Side-chain replacements in a minibinder against ribosomal protein S18-alanine N-acetyltransferase

The target is ribosomal protein S18-alanine N-acetyltransferase from unclassified Acidobacteriota.

Target sequence: MKPLKERKAEPSAMRFREYEPGDFSRLCELDRICFPSAMAYDPEEIAAALLQPRAFCVVAEQDDQVVGFILLDYRRSVGHITTIDLHPDYRRRGLGGHLMEMGEQRLLKRGVRRVVLEVAVGNDPAIAFYQGRGFARQRLLRHYYRDGSDAYLMEKSL

Starting binder sequence: SEAEKIKEEAKETKKKLVEKLKKKGLPPKDEADDDEDEDSPRAKKRDALYRMLDETLANAMDDFDEGNDEALSAFIEYAQYLINDEKAFETFIN

The two are predicted to dock like this:
């Protein structure tokens, strides 16, 4: 039997790749699936983040469908995670950890030494995920979201 | 110079995207119909789009001048995609 290079007909392994402009509409769709309206980005905000000069976006794709992504940027030695999104049906498979690791490796190659993000204070699963990846709470950001809810600023040294 | 050429290309690309917005009935605020409700969701979306385009080009110009040689080409590539792909453009304006 030959090696399994012909496995396109089977469920494929998750593919991770750089964002391509053709992904834009799907990224906007995923963000609206992943977050309530008070926290989800409008399409022009996603476009603005992708247009940042030092933005990186890694997408997770299976069977030609983007099912998750991490969007981040950096300036000097500090990186910022704008969002990390996973379609609900693809959670609890380690994919968030893979996206985080790939984003961090790209930041490391650019000389980044600190990464920051914001997370809703009521989002216990996300807070636990970030803490398990080495992030620590640094500050409370009062009235950070459109509905007036607070966020934590979290930080990790790379 | 090469720097002048890419700056001109970025400005021209933004102009093309603005012309597409105008053709879709989303002119900048100073060219909008006087009878339009400026507090409507449509007017607010329009204003957000123009503010975003102005700010992202300005940021890309600044970053290019600070030594990020890829800043303007990244802007151009993405803006041209919005101009040329109808699905992406409809997502962008809605």
């Amino acid at each position: 039997m030959k090696p399994l290079k012909e496995r396109k007909a089977e469920p494929s392994a998750m593919r991770f790749r750089e964002y391509e402009p053709g992904d834009f509409s799907r990224l906007c769709e995923l963000d609206r699936i992943c977050f309530p309206s008070a926290m989800a980005y409008d399409p022009e905000e996603i476009a603005a983040a992708l247009l940042q000069p030092r933005a990186f976006c890694v997408v997770a794709e299976q069977d030609d469908q983007v099912v998750g992504f991490i969007l981040l940027d950096y300036r000097r030695s500090v990186g910022h995670i704008t969002t990390i999104d996973l379609h609900p049906d693809y959670r609890r498979r380690g994919l968030g950890g893979h996206l985080m690791e790939m984003g961090e490796q790209r930041l490391l190659k650019r000389g980044v030494r600190r990464v920051v993000l914001e997370v809703a204070v009521g989002n216990d699963p996300a807070i636990a995920f970030y803490q398990g990846r080495g992030f620590a709470r640094q500050r409370l950001l009062r009235h950070y979201y459109r509905d007036g809810s607070d966020a934590y600023l979290m930080e990790k040294s790379l | 110079s090469e720097a002048e050429k890419i700056k001109e290309e970025a400005k021209e690309t933004k102009k093309k995207l603005v012309e597409k917005l105008k053709k879709k009935g989303l002119p900048p605020k100073d060219e909008a119909d006087d009878d339009e409700d400026e507090d409507s969701p449509r007017a607010k979306k329009r204003d957000a789009l123009y503010r975003m385009l102005d700010e992202t080009l300005a940021n890309a110009m600044d970053d290019f001048d600070e030594g990020n040689d890829e800043a303007l080409s990244a802007f151009i590539e993405y803006a041209q995609y919005l101009i040329n792909d109808e699905k992406a453009f409809e997502t962008f304006i809605n």

All structures and binding effects described here come from computation, not from measurement.

Q: The binder's Lys45, in helix 2, forms a salt bridge with the target's Glu44. What is the expected affinity change for K45R against the reference (the best design so far, here the starting one)?

A: A decrease. No reliable bound structure emerges. Arginine keeps the charge, so positive charge alone seems insufficient here.

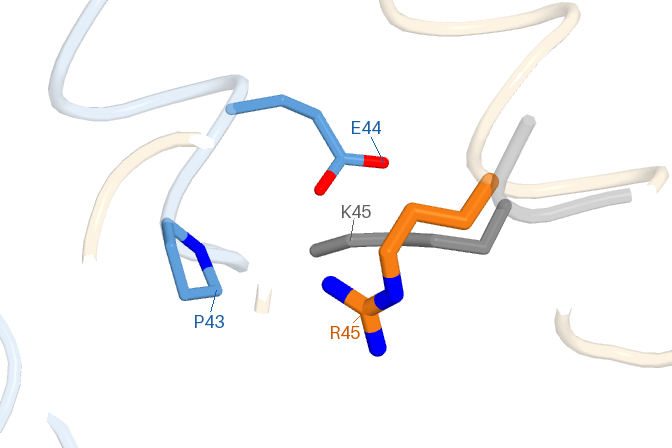
K45R beside target Pro43 and Glu44, with the old side chain in gray, the new one in orange and target residues in blue. Each close-up shows one of several predicted models, with close polar atoms joined by dashes; the text follows the consensus of the predictions, so the two can differ.

Q: K45F puts an aromatic ring in place of the same lysine facing target Glu44. Is this variant predicted to bind better or worse than the reference?

A: Worse. Its placement is uncertain, but phenylalanine cannot form a salt bridge, which may contribute.

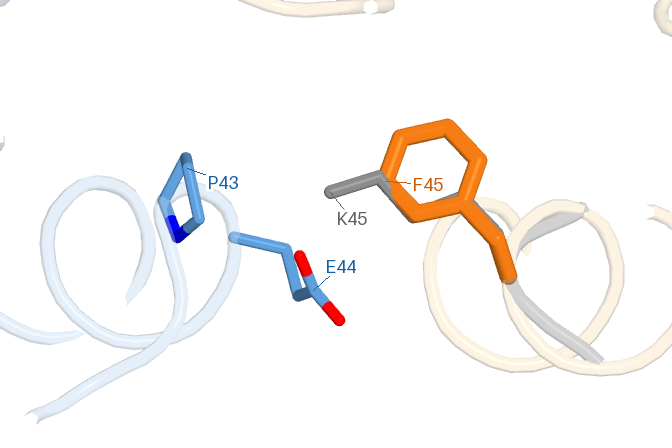
K45F, laid onto the earlier design's pose, with target Pro43 and Glu44.

Q: The binder's Lys87, in helix 4, only grazes target Ser25. Is K87T predicted to be deleterious to binding?

A: Yes, deleterious. The model gives no dependable complex, and so faint a contact explains little. Beta-branched threonine may suit the helix less well.

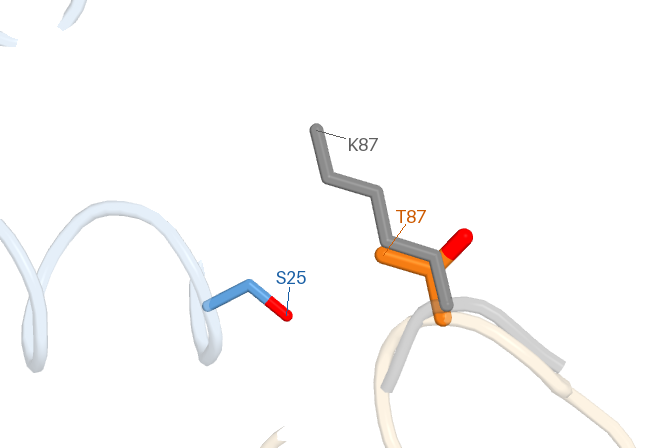
K87T near target Ser25.

Q: The binder's Met52, in helix 2, rests against target Ala48. Is modelled binding better after M52S, or not?

A: Not. It's worse, with no clear docking position. Small, polar serine probably leaves the alanine's nonpolar surface uncovered.

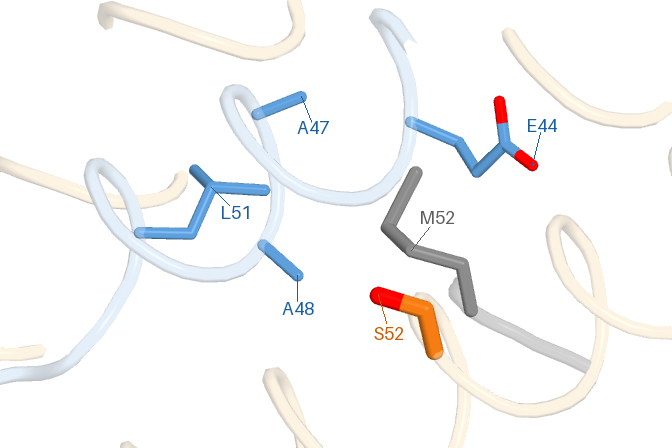
M52S with target Glu44, Ala47, Ala48 and Leu51.

Q: One turn along, the binder's Thr56 touches target Ala48 and Leu51. Does T56S compromise predicted binding?

A: Yes, it compromises it. The new contacts cannot be read reliably, but serine lacks a methyl group that plausibly fits against these nonpolar residues.

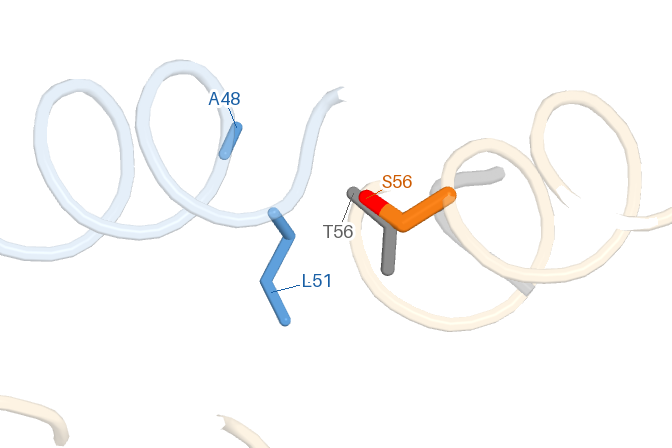
T56S with target Ala48 and Leu51.

Q: M52W puts tryptophan where the binder's methionine meets target Ala48. What is the expected affinity change?

A: A decrease. The bound arrangement is unresolved. A broad, rigid ring may fit poorly where slender, flexible methionine can adapt.

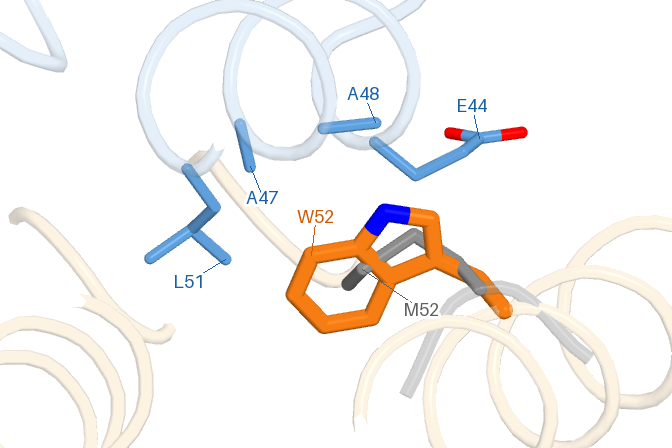
M52W with target Glu44, Ala47, Ala48 and Leu51.

Q: The binder's Thr91, in helix 4, sits among target Phe24, Ser25, Cys28 and Pro43 and hydrogen-bonds to that serine. Would T91L be expected to bind better or worse?

A: Worse than the reference. There is no trustworthy structure to inspect, but leucine gives up the hydroxyl and may be too large for this niche.

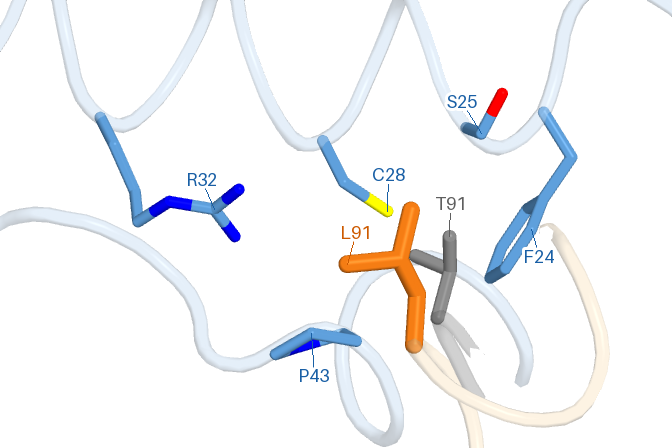
T91L with target Phe24, Ser25, Cys28, Arg32 and Pro43.

Q: The binder's Ala48, in helix 2, lies against target Glu44. Is A48I deleterious to computed binding?

A: Yes, it is. The model cannot place this variant with confidence. Isoleucine may crowd the glutamate that pairs with binder Lys45.

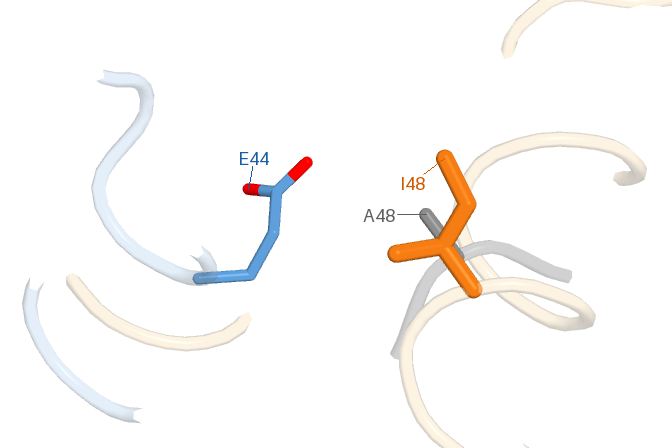
A48I beside target Glu44.

Q: The binder's Ala71, in helix 3, contacts target Pro53. Is predicted binding better after A71V, or not?

A: Not. It's worse, and the complex is poorly defined. Valine's branch might hinder close approach to the target's loop or strain the binder's helix.

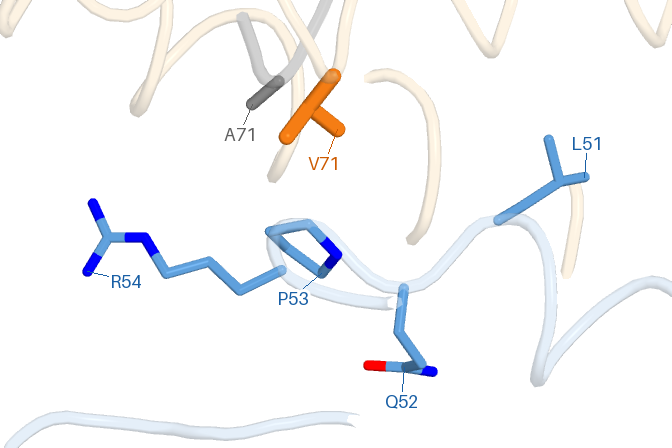
A71V with target Leu51, Gln52, Pro53 and Arg54.

Q: The binder's Phe92, in helix 4, leans on target Ala47. Does F92L compromise modelled binding?

A: No, it's a large improvement, and this variant becomes the reference. Leu92 meets target Phe24 and Glu44 instead, while binder Tyr78 loses its contact with Phe24. The smaller hydrophobic side chain probably settles in where the ring fits awkwardly.

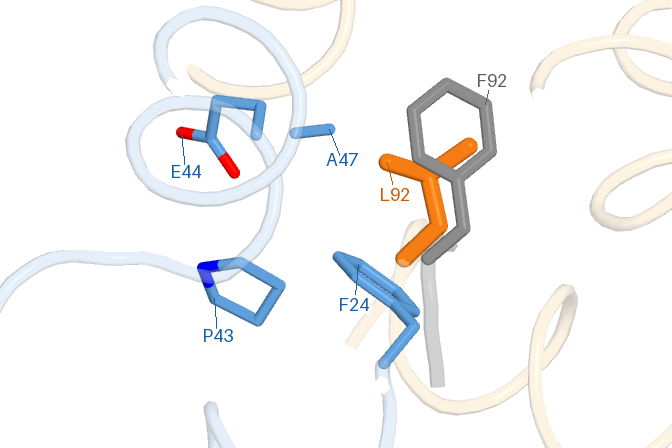
F92L with target Phe24, Pro43, Glu44 and Ala47.

Q: The binder's Glu77, in helix 3, just brushes target Pro21. What is the expected affinity change for E77Y?

A: An increase, so E77Y is carried forward. Tyr77 lies against the proline, although binder Tyr78 loses contact with target Leu50. Fuller coverage of the proline, removal of the negative charge, or both could account for the gain.

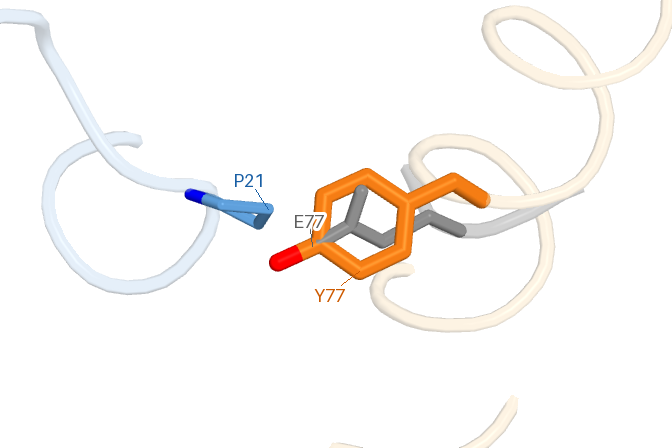
E77Y beside target Pro21.

Q: The binder's Glu4, in helix 1, has no lasting contact with the target. Is E4D predicted to bind better or worse?

A: Neither; about the same, and the reference stands. Asp4 also makes no consistent contact, and it keeps the same charge.

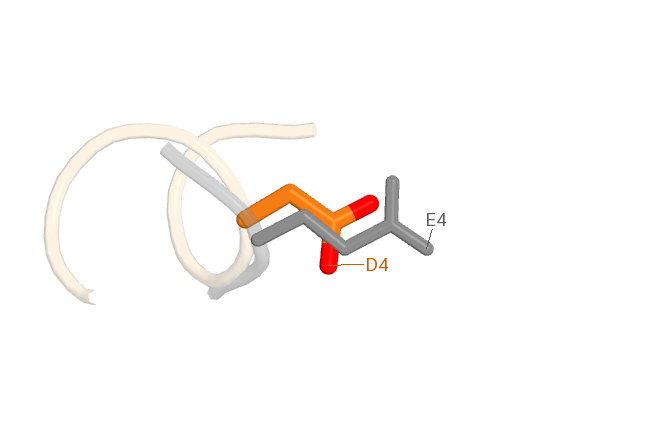
E4D, with no target residue near enough to draw.

Q: M52Y swaps the binder's methionine on target Ala48 for tyrosine. Is it deleterious to predicted binding?

A: Yes, severely. Tyr52 touches target Glu44, Glu45 and Ala48, and binder Ala71 gains contact with target Pro53. However, the binder loses the packing of its Ala48 on target Glu44 and of its Asp63 on target Arg54, along with the hydrogen bond from its Asn59 to target Gln52. The ring seems to win local contacts by disturbing the rest of helix 2's fit.

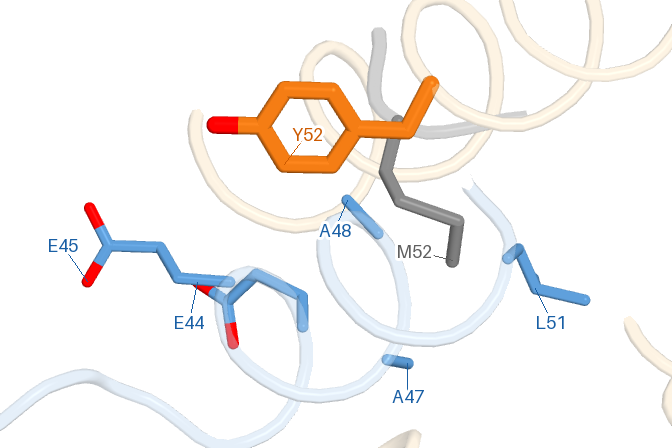
M52Y with target Glu44, Glu45, Ala47, Ala48 and Leu51.

Q: The binder's Ala74, in helix 3, makes no persistent target contact. Is computed binding better after A74K, or not?

A: Better, yes, and the replacement joins the reference. Lys74 hydrogen-bonds to the backbone of target Leu50, Gln52 and Ala55. Binder Met52, Phe75 and Tyr78 also gain contact with target Ala47, Leu51 and Leu50, respectively. Carbonyl oxygens are often exposed where a helix ends, and lysine's long reach and positive tip likely suit them.

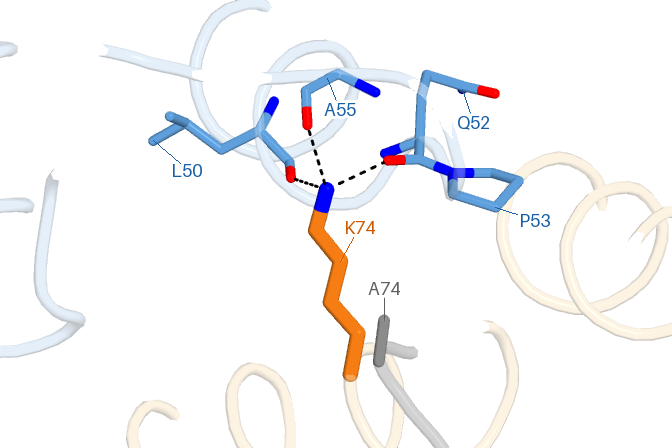
A74K with target Leu50, Gln52, Pro53 and Ala55.

Q: The binder's Leu82, in helix 3, touches target Phe24. Does L82I compromise expected binding?

A: No, it roughly matches the reference, which keeps leucine. Ile82 has no stable target contact, and binder Leu49 and Phe75 lose touch with target Glu44 and Leu51, respectively. The contacts do not explain why these losses cost so little.

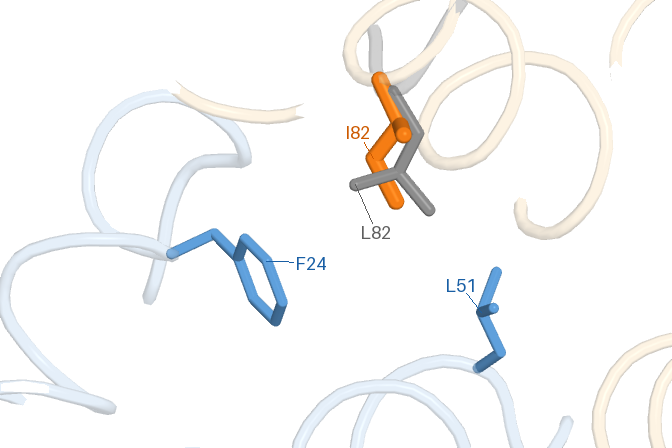
L82I with target Phe24 and Leu51.

Q: The binder's Tyr81, in helix 3, covers target Pro21 and Gly22. What is the expected affinity change for Y81F?

A: None to speak of, so tyrosine stays. Phe81 covers the same residues, suggesting that the hydroxyl adds little.

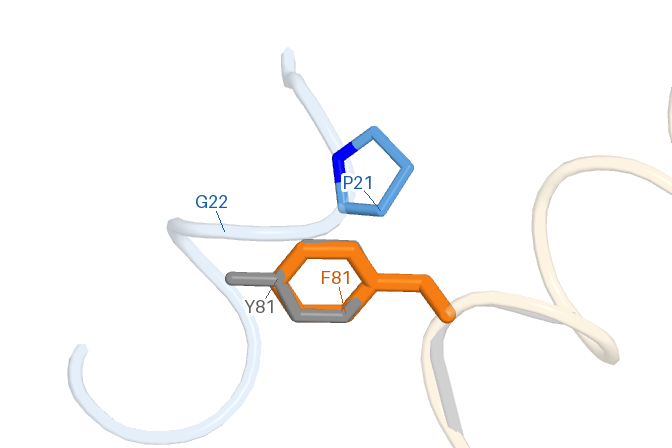
Y81F with target Pro21 and Gly22.

Q: Ser1, at the binder's amino terminus, has no regular contact with the target. Would S1G be predicted to bind better or worse?

A: Neither; about the same, and it is not kept. Gly1 likewise does not engage the target.

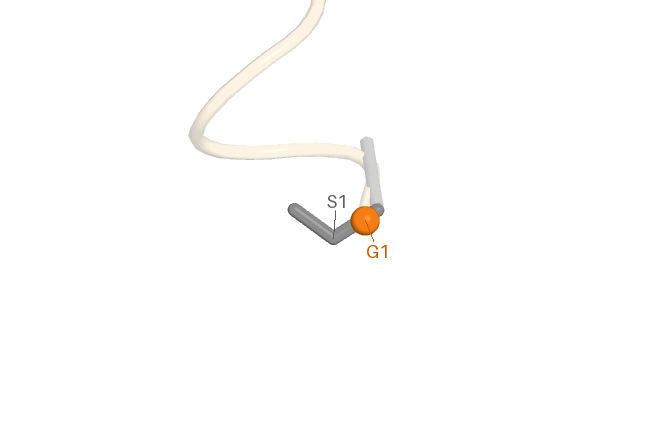
S1G, with no target residue near enough to draw.

Q: The binder's Tyr77 rests on target Pro21. Is Y77R deleterious to modelled binding?

A: No, it is neutral, and tyrosine remains. Arg77 also lies against the proline, so an aromatic ring appears unnecessary. A large side chain without negative charge may be enough.

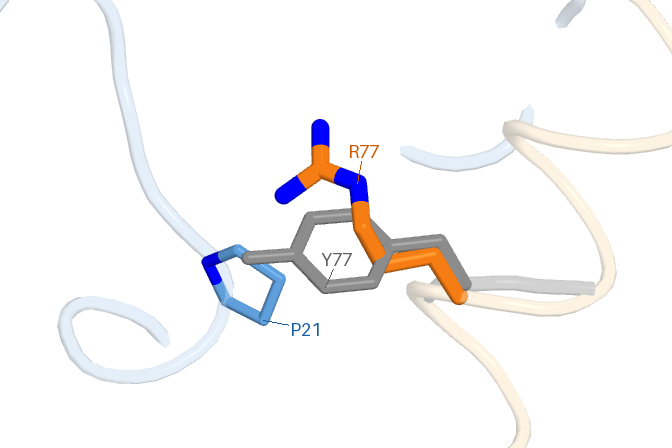
Y77R beside target Pro21.

The best design overall is A74K/E77Y/F92L, which is predicted to bind far better than the starting design and has a confidently modelled interface.

Final binder sequence: SEAEKIKEEAKETKKKLVEKLKKKGLPPKDEADDDEDEDSPRAKKRDALYRMLDETLANAMDDFDEGNDEALSKFIYYAQYLINDEKAFETLIN

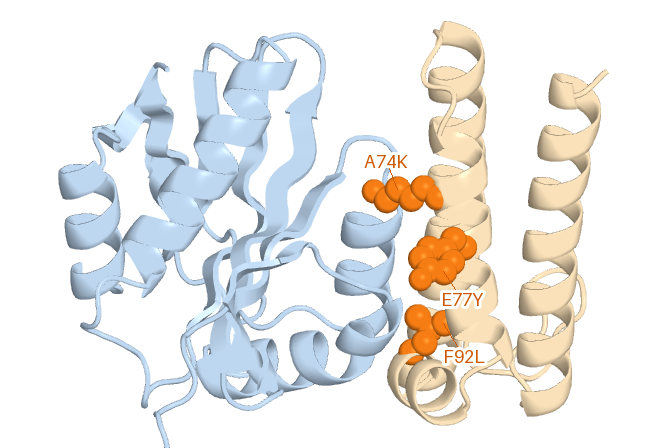
The whole final complex, with the target in pale blue, the binder in pale orange and side chains that differ from the start as orange spheres.

The predictions favor a binder with leucine rather than phenylalanine at 92, against target Phe24 and Glu44. They also favor lysine at 74, reaching the backbone of target Leu50, Gln52 and Ala55, and tyrosine or arginine rather than glutamate at 77, over target Pro21. Either tyrosine or phenylalanine serves at binder position 81, and either leucine or isoleucine at 82.

On the binder's helix 2, they favor Lys45 and a small Ala48 beside target Glu44, flexible Met52 over target Ala47 and Ala48, and Thr56 against target Ala48 and Leu51. Elsewhere in the binder, they favor keeping Ala71, Lys87 and the compact, hydrogen-bonding Thr91.

The binder replacements to avoid are aromatic rings at 52, serine at 52 or 56, arginine or phenylalanine at 45, threonine at 87, and bulkier aliphatic side chains at 48, 71 or 91. Apart from M52Y, these are assessed only in the starting design and yield no reliable structure, so the reasons offered for them remain tentative.